The starting design is a 90-residue minibinder that lays its second and third helices against a DUF3140 domain-containing protein from Micromonosporaceae.

Target sequence: MARTTTEVDVLWQEFHTMVNMTSAQLRDWLAANPTVRGQEAPGVAREEPEGDLESMGWRVVSILGKRKTDLTTDDKQLMELVIGILQDRLANRPQAGQPADDDWRREVMLLGHDPLRAS

Starting binder: MSRRERRARVRELKRIMRQLRREARRELRRLRRHGDEELIDEILHLIEMAYRVERLLGKYGPDDPGLKKMKKMIENLRRDFERLKRRIRR

The two are predicted to dock like this:
């Protein structure tokens, strides 16, 4: 079923509430904070879950530069996914000062949510 | 608009969404007994949208421009529900 105008409006508002960085802010942050991959250490292969989030983050940069009327079906699907991930991460924030909190902060920043901005 | 005024408007809008959901659930119960699948799907969609709007208002309340957008969405949902009610009552 095609999405209604009301549904797209809700999705758009949800997205821009959860993603509180501008397109330029997220682009600059992603460029300055790449996921470390392909280390020259031989024989070590790691799955990089942050790499999946990083690629999603670059797609968020693209979406943030669009008008609501220009959103593709793929854009809307990504927006739903990003909103869901951020809702989950924000509901499950680690204690401040723990190493997991640093990982958590990076993960939400990759998707355009800066936890230091007023919520 | 002051912080107090914004909170009061948010509370009112949340109340409107809760009321809309309650009314929609009553209509859903009636429709399930009579099996109109199209109307059932429309009611379920409206309930979902109202829930998502209420969550937005409660968790990440909009700034003043965003509150205007939220208010417009709420009025559209209310209008959609009124049209749906008329179809159900025929």
């Amino acid at each position: 079923m095609a999405r209604t105008t009301t549904e797209v409006d809700v999705l758009w508002q949800e997205f821009h509430t959860m993603v509180n960085m501008t397109s330029a802010q997220l682009r600059d942050w992603l460029a300055a904070n790449p996921t470390v991959r392909g280390q020259e250490a031989p024989g070590v292969a790691r799955e990089e879950p942050e790499g999946d989030l990083e690629s999603m983050g670059w797609r968020v940069v693209s979406i943030l530069g669009k008008r609501k009327t220009d959103l593709t079906t793929d854009d809307k699907q990504l927006m739903e996914l990003v909103i869901g991930i951020l809702q989950d991460r924000l509901a499950n924030r680690p204690q401040a000062g723990q190493p997991a909190d640093d990982d958590w902060r990076r993960e939400v920043m990759l998707l355009g949510h800066d936890p230091l901005r007023a919520s | 608009m002051s912080r107090r005024e914004r909170r009061a408007r948010v509370r009112e809008l949340k109340r409107i969404m809760r009321q809309l959901r309650r009314e929609a659930r009553r209509e859903l119960r009636r429709l399930r007994r009579h099996g109109d699948e199209e109307l059932i799907d429309e009611i379920l969609h409206l309930i979902e949208m109202a829930y998502r709007v209420e969550r937005l208002l409660g968790k990440y309340g909009p700034d003043d421009p965003g509150l205007k957008k939220m208010k417009k969405m709420i009025e559209n949902l209310r209008r959609d529900f009124e049209r749906l009610k008329r179809r159900i009552r025929r």

All structures and binding effects here are computed, so experiments might show something different.

The binder mainly covers a helical, partly acidic stretch of the target from T6 to M18. Along binder helix 2, H45 rests on target E7, M49 on E7 and V10, and L56 on Q13, E14 and T17. Between them, R52 lies against target V10 and E14 and forms salt bridges with E14 and E80. Y60, in the following binder loop, covers target T17 and M18. From binder helix 3, M70 meets target Q13, M73 spans D9, V10 and Q13, and L77 sits on T6.

After R52N, the binder is predicted to bind much more loosely than the starting design. Asparagine is short and neutral, so it cannot replace the salt bridges to target E14 and E80. That is a plausible cause, though the variant has no reliable pose in which to check it.

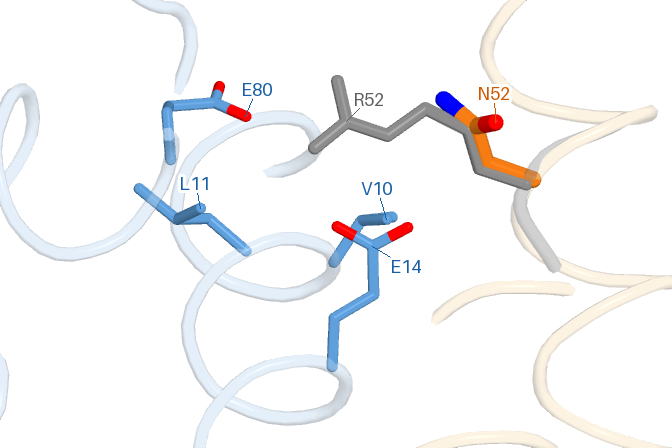
R52N laid onto the earlier pose, with the old side chain gray, the new one orange, and target V10, L11, E14 and E80 blue. In every panel, a dashed line is a polar contact in that particular model; the text goes by what most predictions agree on, which may be fewer bonds.

The M70D/M73Y variant is expected to show weaker binding than the starting design. Its placement is uncertain. Both methionines lay against target Q13, and either an added acid near an acidic surface or a rigid ring near target V10 could be responsible.

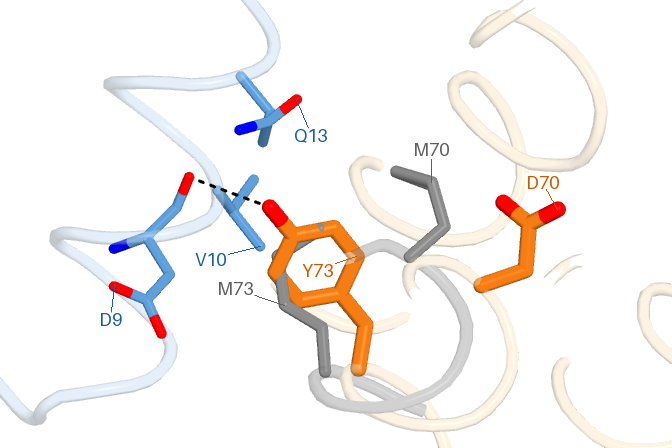
M70D and M73Y with target D9, V10 and Q13.

According to the prediction, M73Y alone binds the target far worse than the starting design. No dependable pose emerges, but tyrosine may be too bulky for the space methionine fills against target D9, V10 and Q13. Why it does less harm alongside M70D is unexplained.

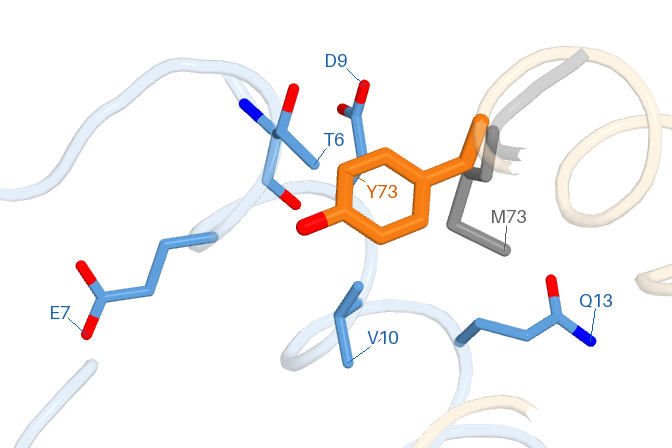
M73Y laid onto the earlier pose, near target D9, V10 and Q13.

After R52H/L56R/M70N, the modelled binding is much looser. The complex is too uncertain to read, and the substitutions cannot be separated. Histidine probably lacks the reach and charge to pair with target E14 and E80, while the other changes remove nonpolar side chains from around target Q13.

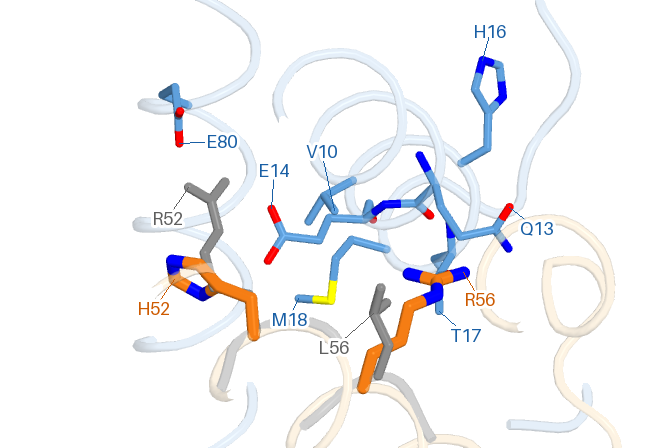
R52H and L56R laid onto the earlier pose, near target Q13, E14, T17 and E80.

The M49G/D80Y design is expected to bind far more weakly than the start. Glycine removes the side chain covering target E7 and V10 and may loosen binder helix 2, while tyrosine adds bulk where binder D80 only grazed target T6. Without a trustworthy pose, either could be to blame.

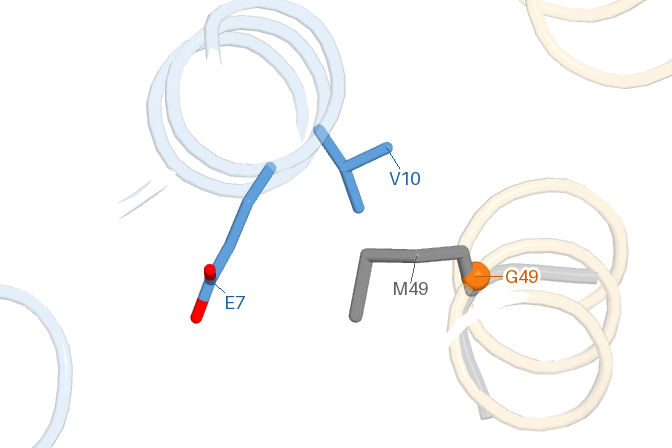
M49G laid onto the earlier pose, beside target E7 and V10.

The prediction has M49Y/R52I/L56Y binding worse than the starting design, which remains the current lead. The new contacts cannot be established. Isoleucine gives up the charge that paired with target E14 and E80, and the flanking tyrosines may crowd the binding face of helix 2.

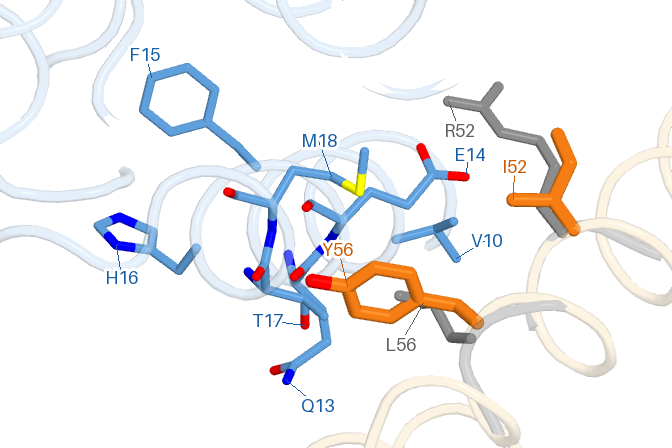
R52I and L56Y laid onto the earlier pose, near target V10, Q13, E14 and T17.

After G61P, the binder is predicted to bind tighter, and this design becomes the current lead. Neither glycine nor proline at this loop position keeps contact with the target, but binder V53 now settles against target V10. Proline restricts the backbone, so a stiffer loop may help seat the neighbouring helices.

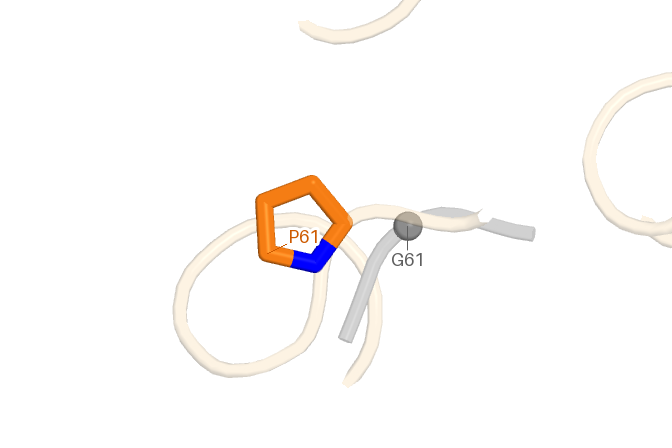
G61P in the binder, with no target residue close enough to draw.

The R52E/L56V/Y60R variant is expected to show much weaker binding than the current lead. It finds no convincing placement. Glutamate at binder position 52 would face target E14 and E80, plausibly turning attraction into repulsion. The smaller valine and the loss of the ring that lay on target T17, M18 and L90 may add to the cost.

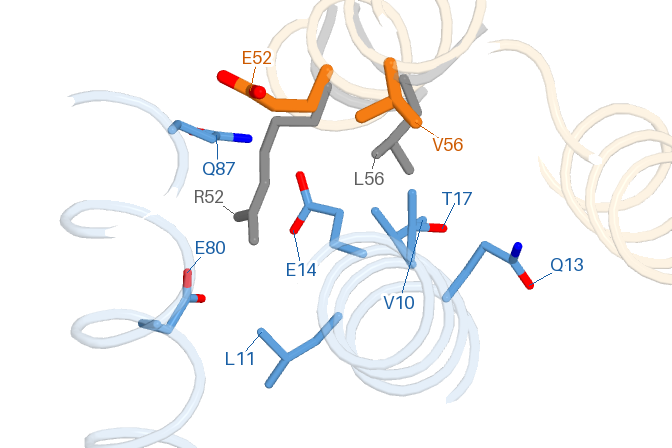
R52E and L56V laid onto the earlier pose, near target Q13, E14, T17 and E80.

According to the prediction, L77E binds worse than the current lead. Glutamate still rests on target T6, as leucine did, so the contacts alone do not explain the drop. A charged group may be less comfortable there, partly shielded from water and close to an acidic stretch of the target.

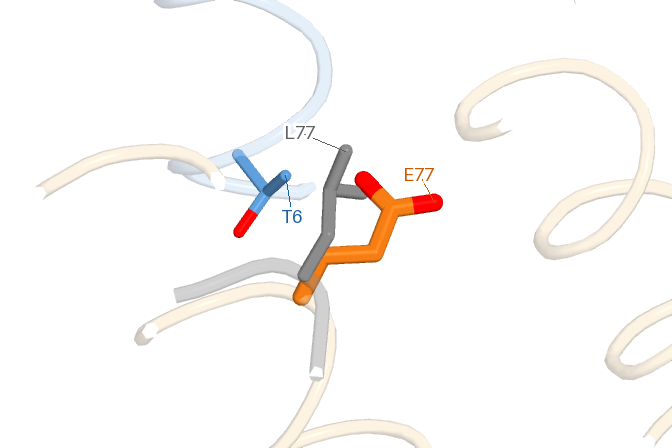
L77E beside target T6.

With M49L/R83L, the predicted binding is tighter, and both substitutions are carried forward. Binder L49 keeps the packing on target E7 and V10, while position 83 goes from brushing target A2 to having no lasting contact. Binder H45 gains a hydrogen bond to target E7 and leaves R3. Binder R52 regains target V10 but loses its salt bridge to E80. Leucine at 49 may fill the same space with less flexibility, though neither substitution is tested alone.

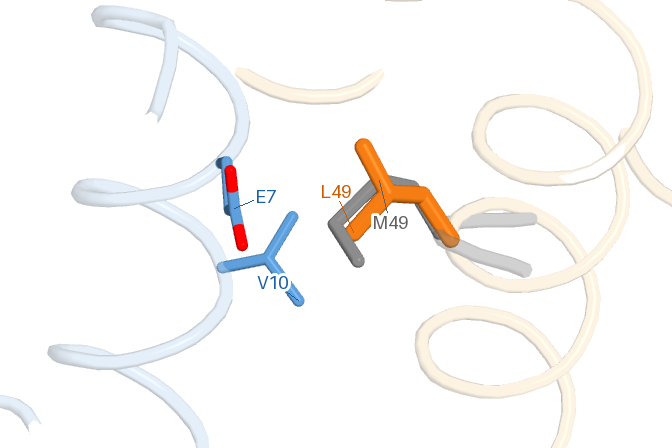
M49L with target E7 and V10.

The H45R/M73E variant is expected to bind much more weakly than the current lead. Its pose is unresolved. Glutamate at binder position 73 would put a negative charge beside acidic D9 and nonpolar V10 of the target, and replacing binder H45 may also disturb the hydrogen bond to target E7.

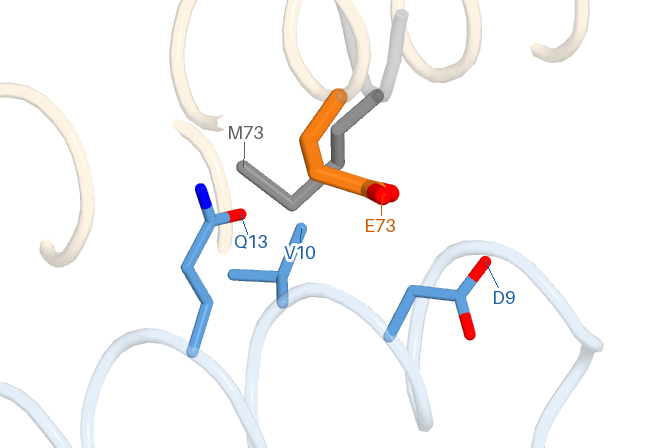
M73E with target D9, V10 and Q13.

By the prediction, Y60E binds worse than the current lead. The tyrosine covered target T17 and M18, whereas glutamate holds no consistent contact. The loss spreads, as binder V53, L56 and M70 come away from target V10, T17 and Q13, respectively. This suggests that the ring helps hold this end of the interface in place.

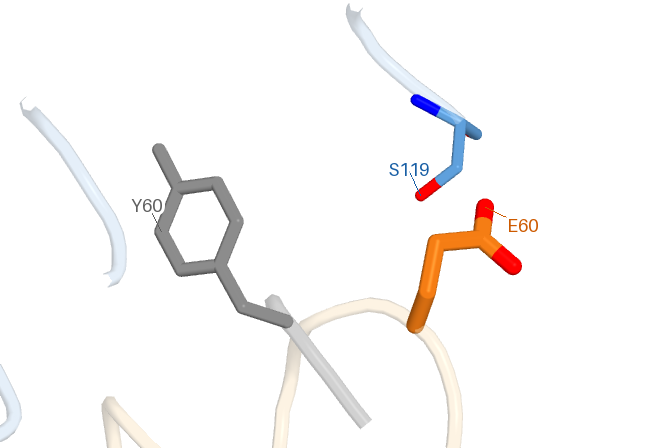
Y60E with target S119, the old binder laid onto the new pose.

After M73I, the binder is predicted to bind tighter, and the substitution joins the current lead. Isoleucine stays on target D9 and V10 but gives up Q13, so added contact is not the explanation. A compact nonpolar side chain may simply fit better, consistent with the poor results for designs carrying tyrosine or glutamate here.

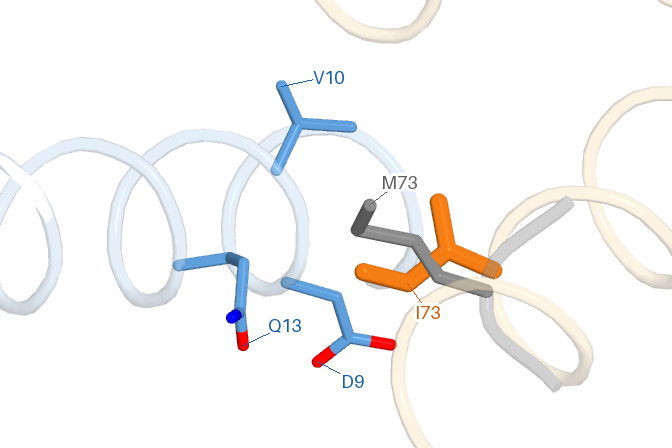
M73I with target D9, V10 and Q13.

The V53D variant is expected to show far weaker binding than the current lead. Binder V53 made a nonpolar contact with target V10, and burying a carboxylate there would be costly. Aspartate is also a poor helix former. Both reasons are inferences, since the variant cannot be placed with confidence.

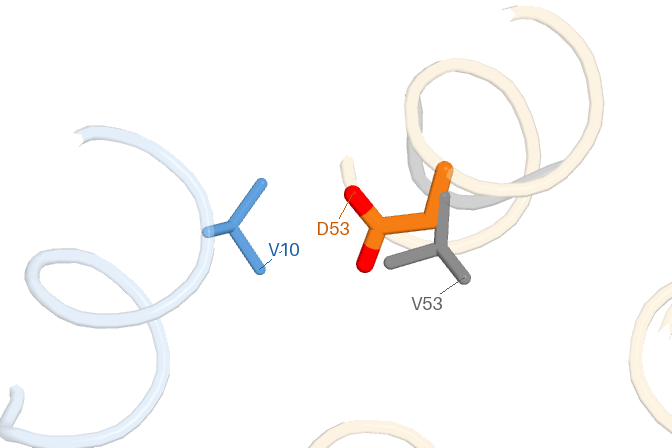
V53D laid onto the earlier pose, beside target V10.

According to the prediction, M70L binds about as well as the current lead, which keeps M70. Leucine lies against target Q13 just as methionine does, suggesting that either nonpolar side chain serves.

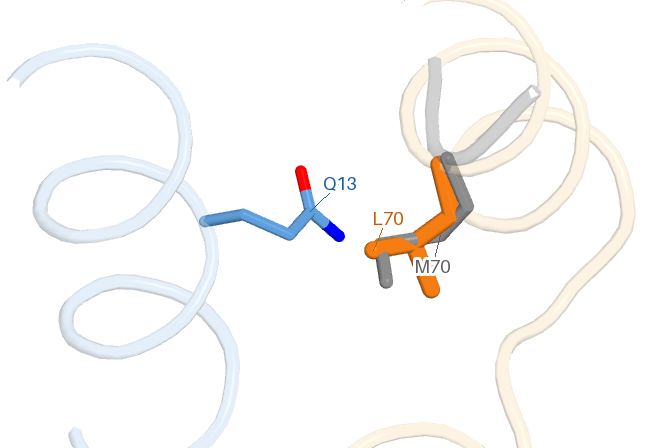
M70L beside target Q13.

After R32E/H45I/G66R, the binder is predicted to bind tighter, and all three substitutions are kept. Binder I45 still leans on target E7, without histidine's hydrogen bond. Position 32 has no regular target contact before or after. Binder R66 skims target Q13, T17 and S119, where glycine skimmed only Q13.

Elsewhere, binder R52 recovers its salt bridge to target E80, K59 reaches target M18, and Y60 gains a hydrogen bond to target T17. In exchange, binder R52 and I73 leave target V10, and Y60 leaves target M18. The gain may come from this resettling, but no single substitution can be credited.

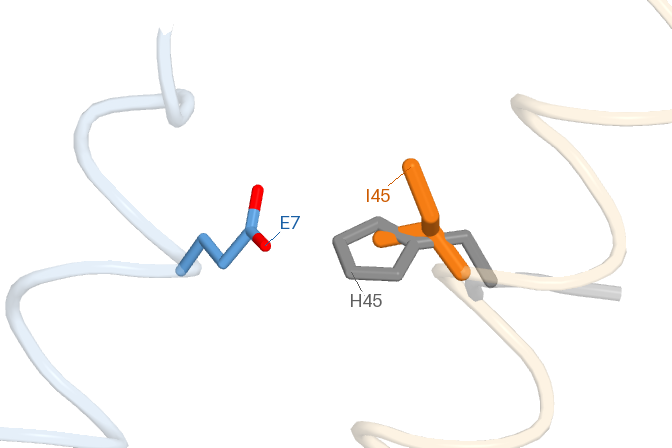
H45I beside target E7.

This design, R32E/H45I/M49L/G61P/G66R/M73I/R83L relative to the start, is the best overall. It is predicted to bind far better than the starting design, with a confidently modelled interface.

Final binder: MSRRERRARVRELKRIMRQLRREARRELRRLERHGDEELIDEILILIELAYRVERLLGKYPPDDPRLKKMKKIIENLRRDFELLKRRIRR

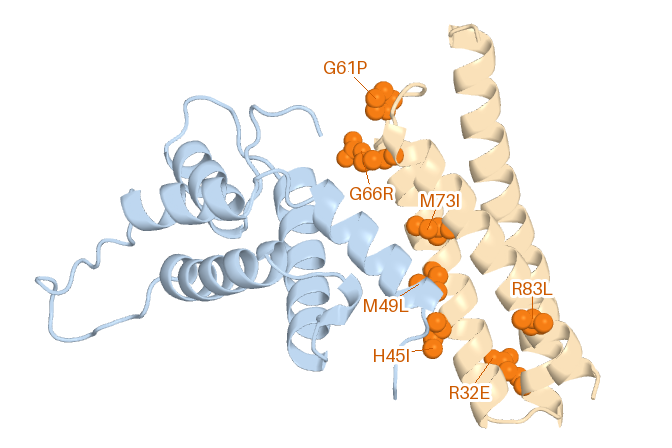
The whole final complex, with the target pale blue, the binder pale orange and side chains that differ from the start as orange spheres.

Against this target, the predictions favor a long, positive side chain flanked by modest nonpolar ones. Binder R52 supplies the charge, pairing with target E14 and E80, although one improved design does without the E80 bridge. Binder L49 and V53 cover target V10, L56 lies along target Q13, E14 and T17, and L77 rests on target T6. Compact isoleucine suits binder position 73 near target D9, position 70 accepts methionine or leucine, and position 45 can meet target E7 with histidine or isoleucine.

In the binder loop, the predictions favor proline at 61 and tyrosine at 60, which ends up hydrogen bonded to target Q13 and T17. The final model also has hydrogen bonds from binder R55 to target Q87 and from binder D80 to target T6, and it places binder K69 near the like charge of target K68. None of these three positions is tested alone.

The changes to avoid, as far as the predictions go, are replacing binder R52, placing tyrosine at 73, and putting acidic residues at 53, 60 or 77. Glutamate at 73 and glycine at 49 also look unfavorable, though each appears only alongside another substitution.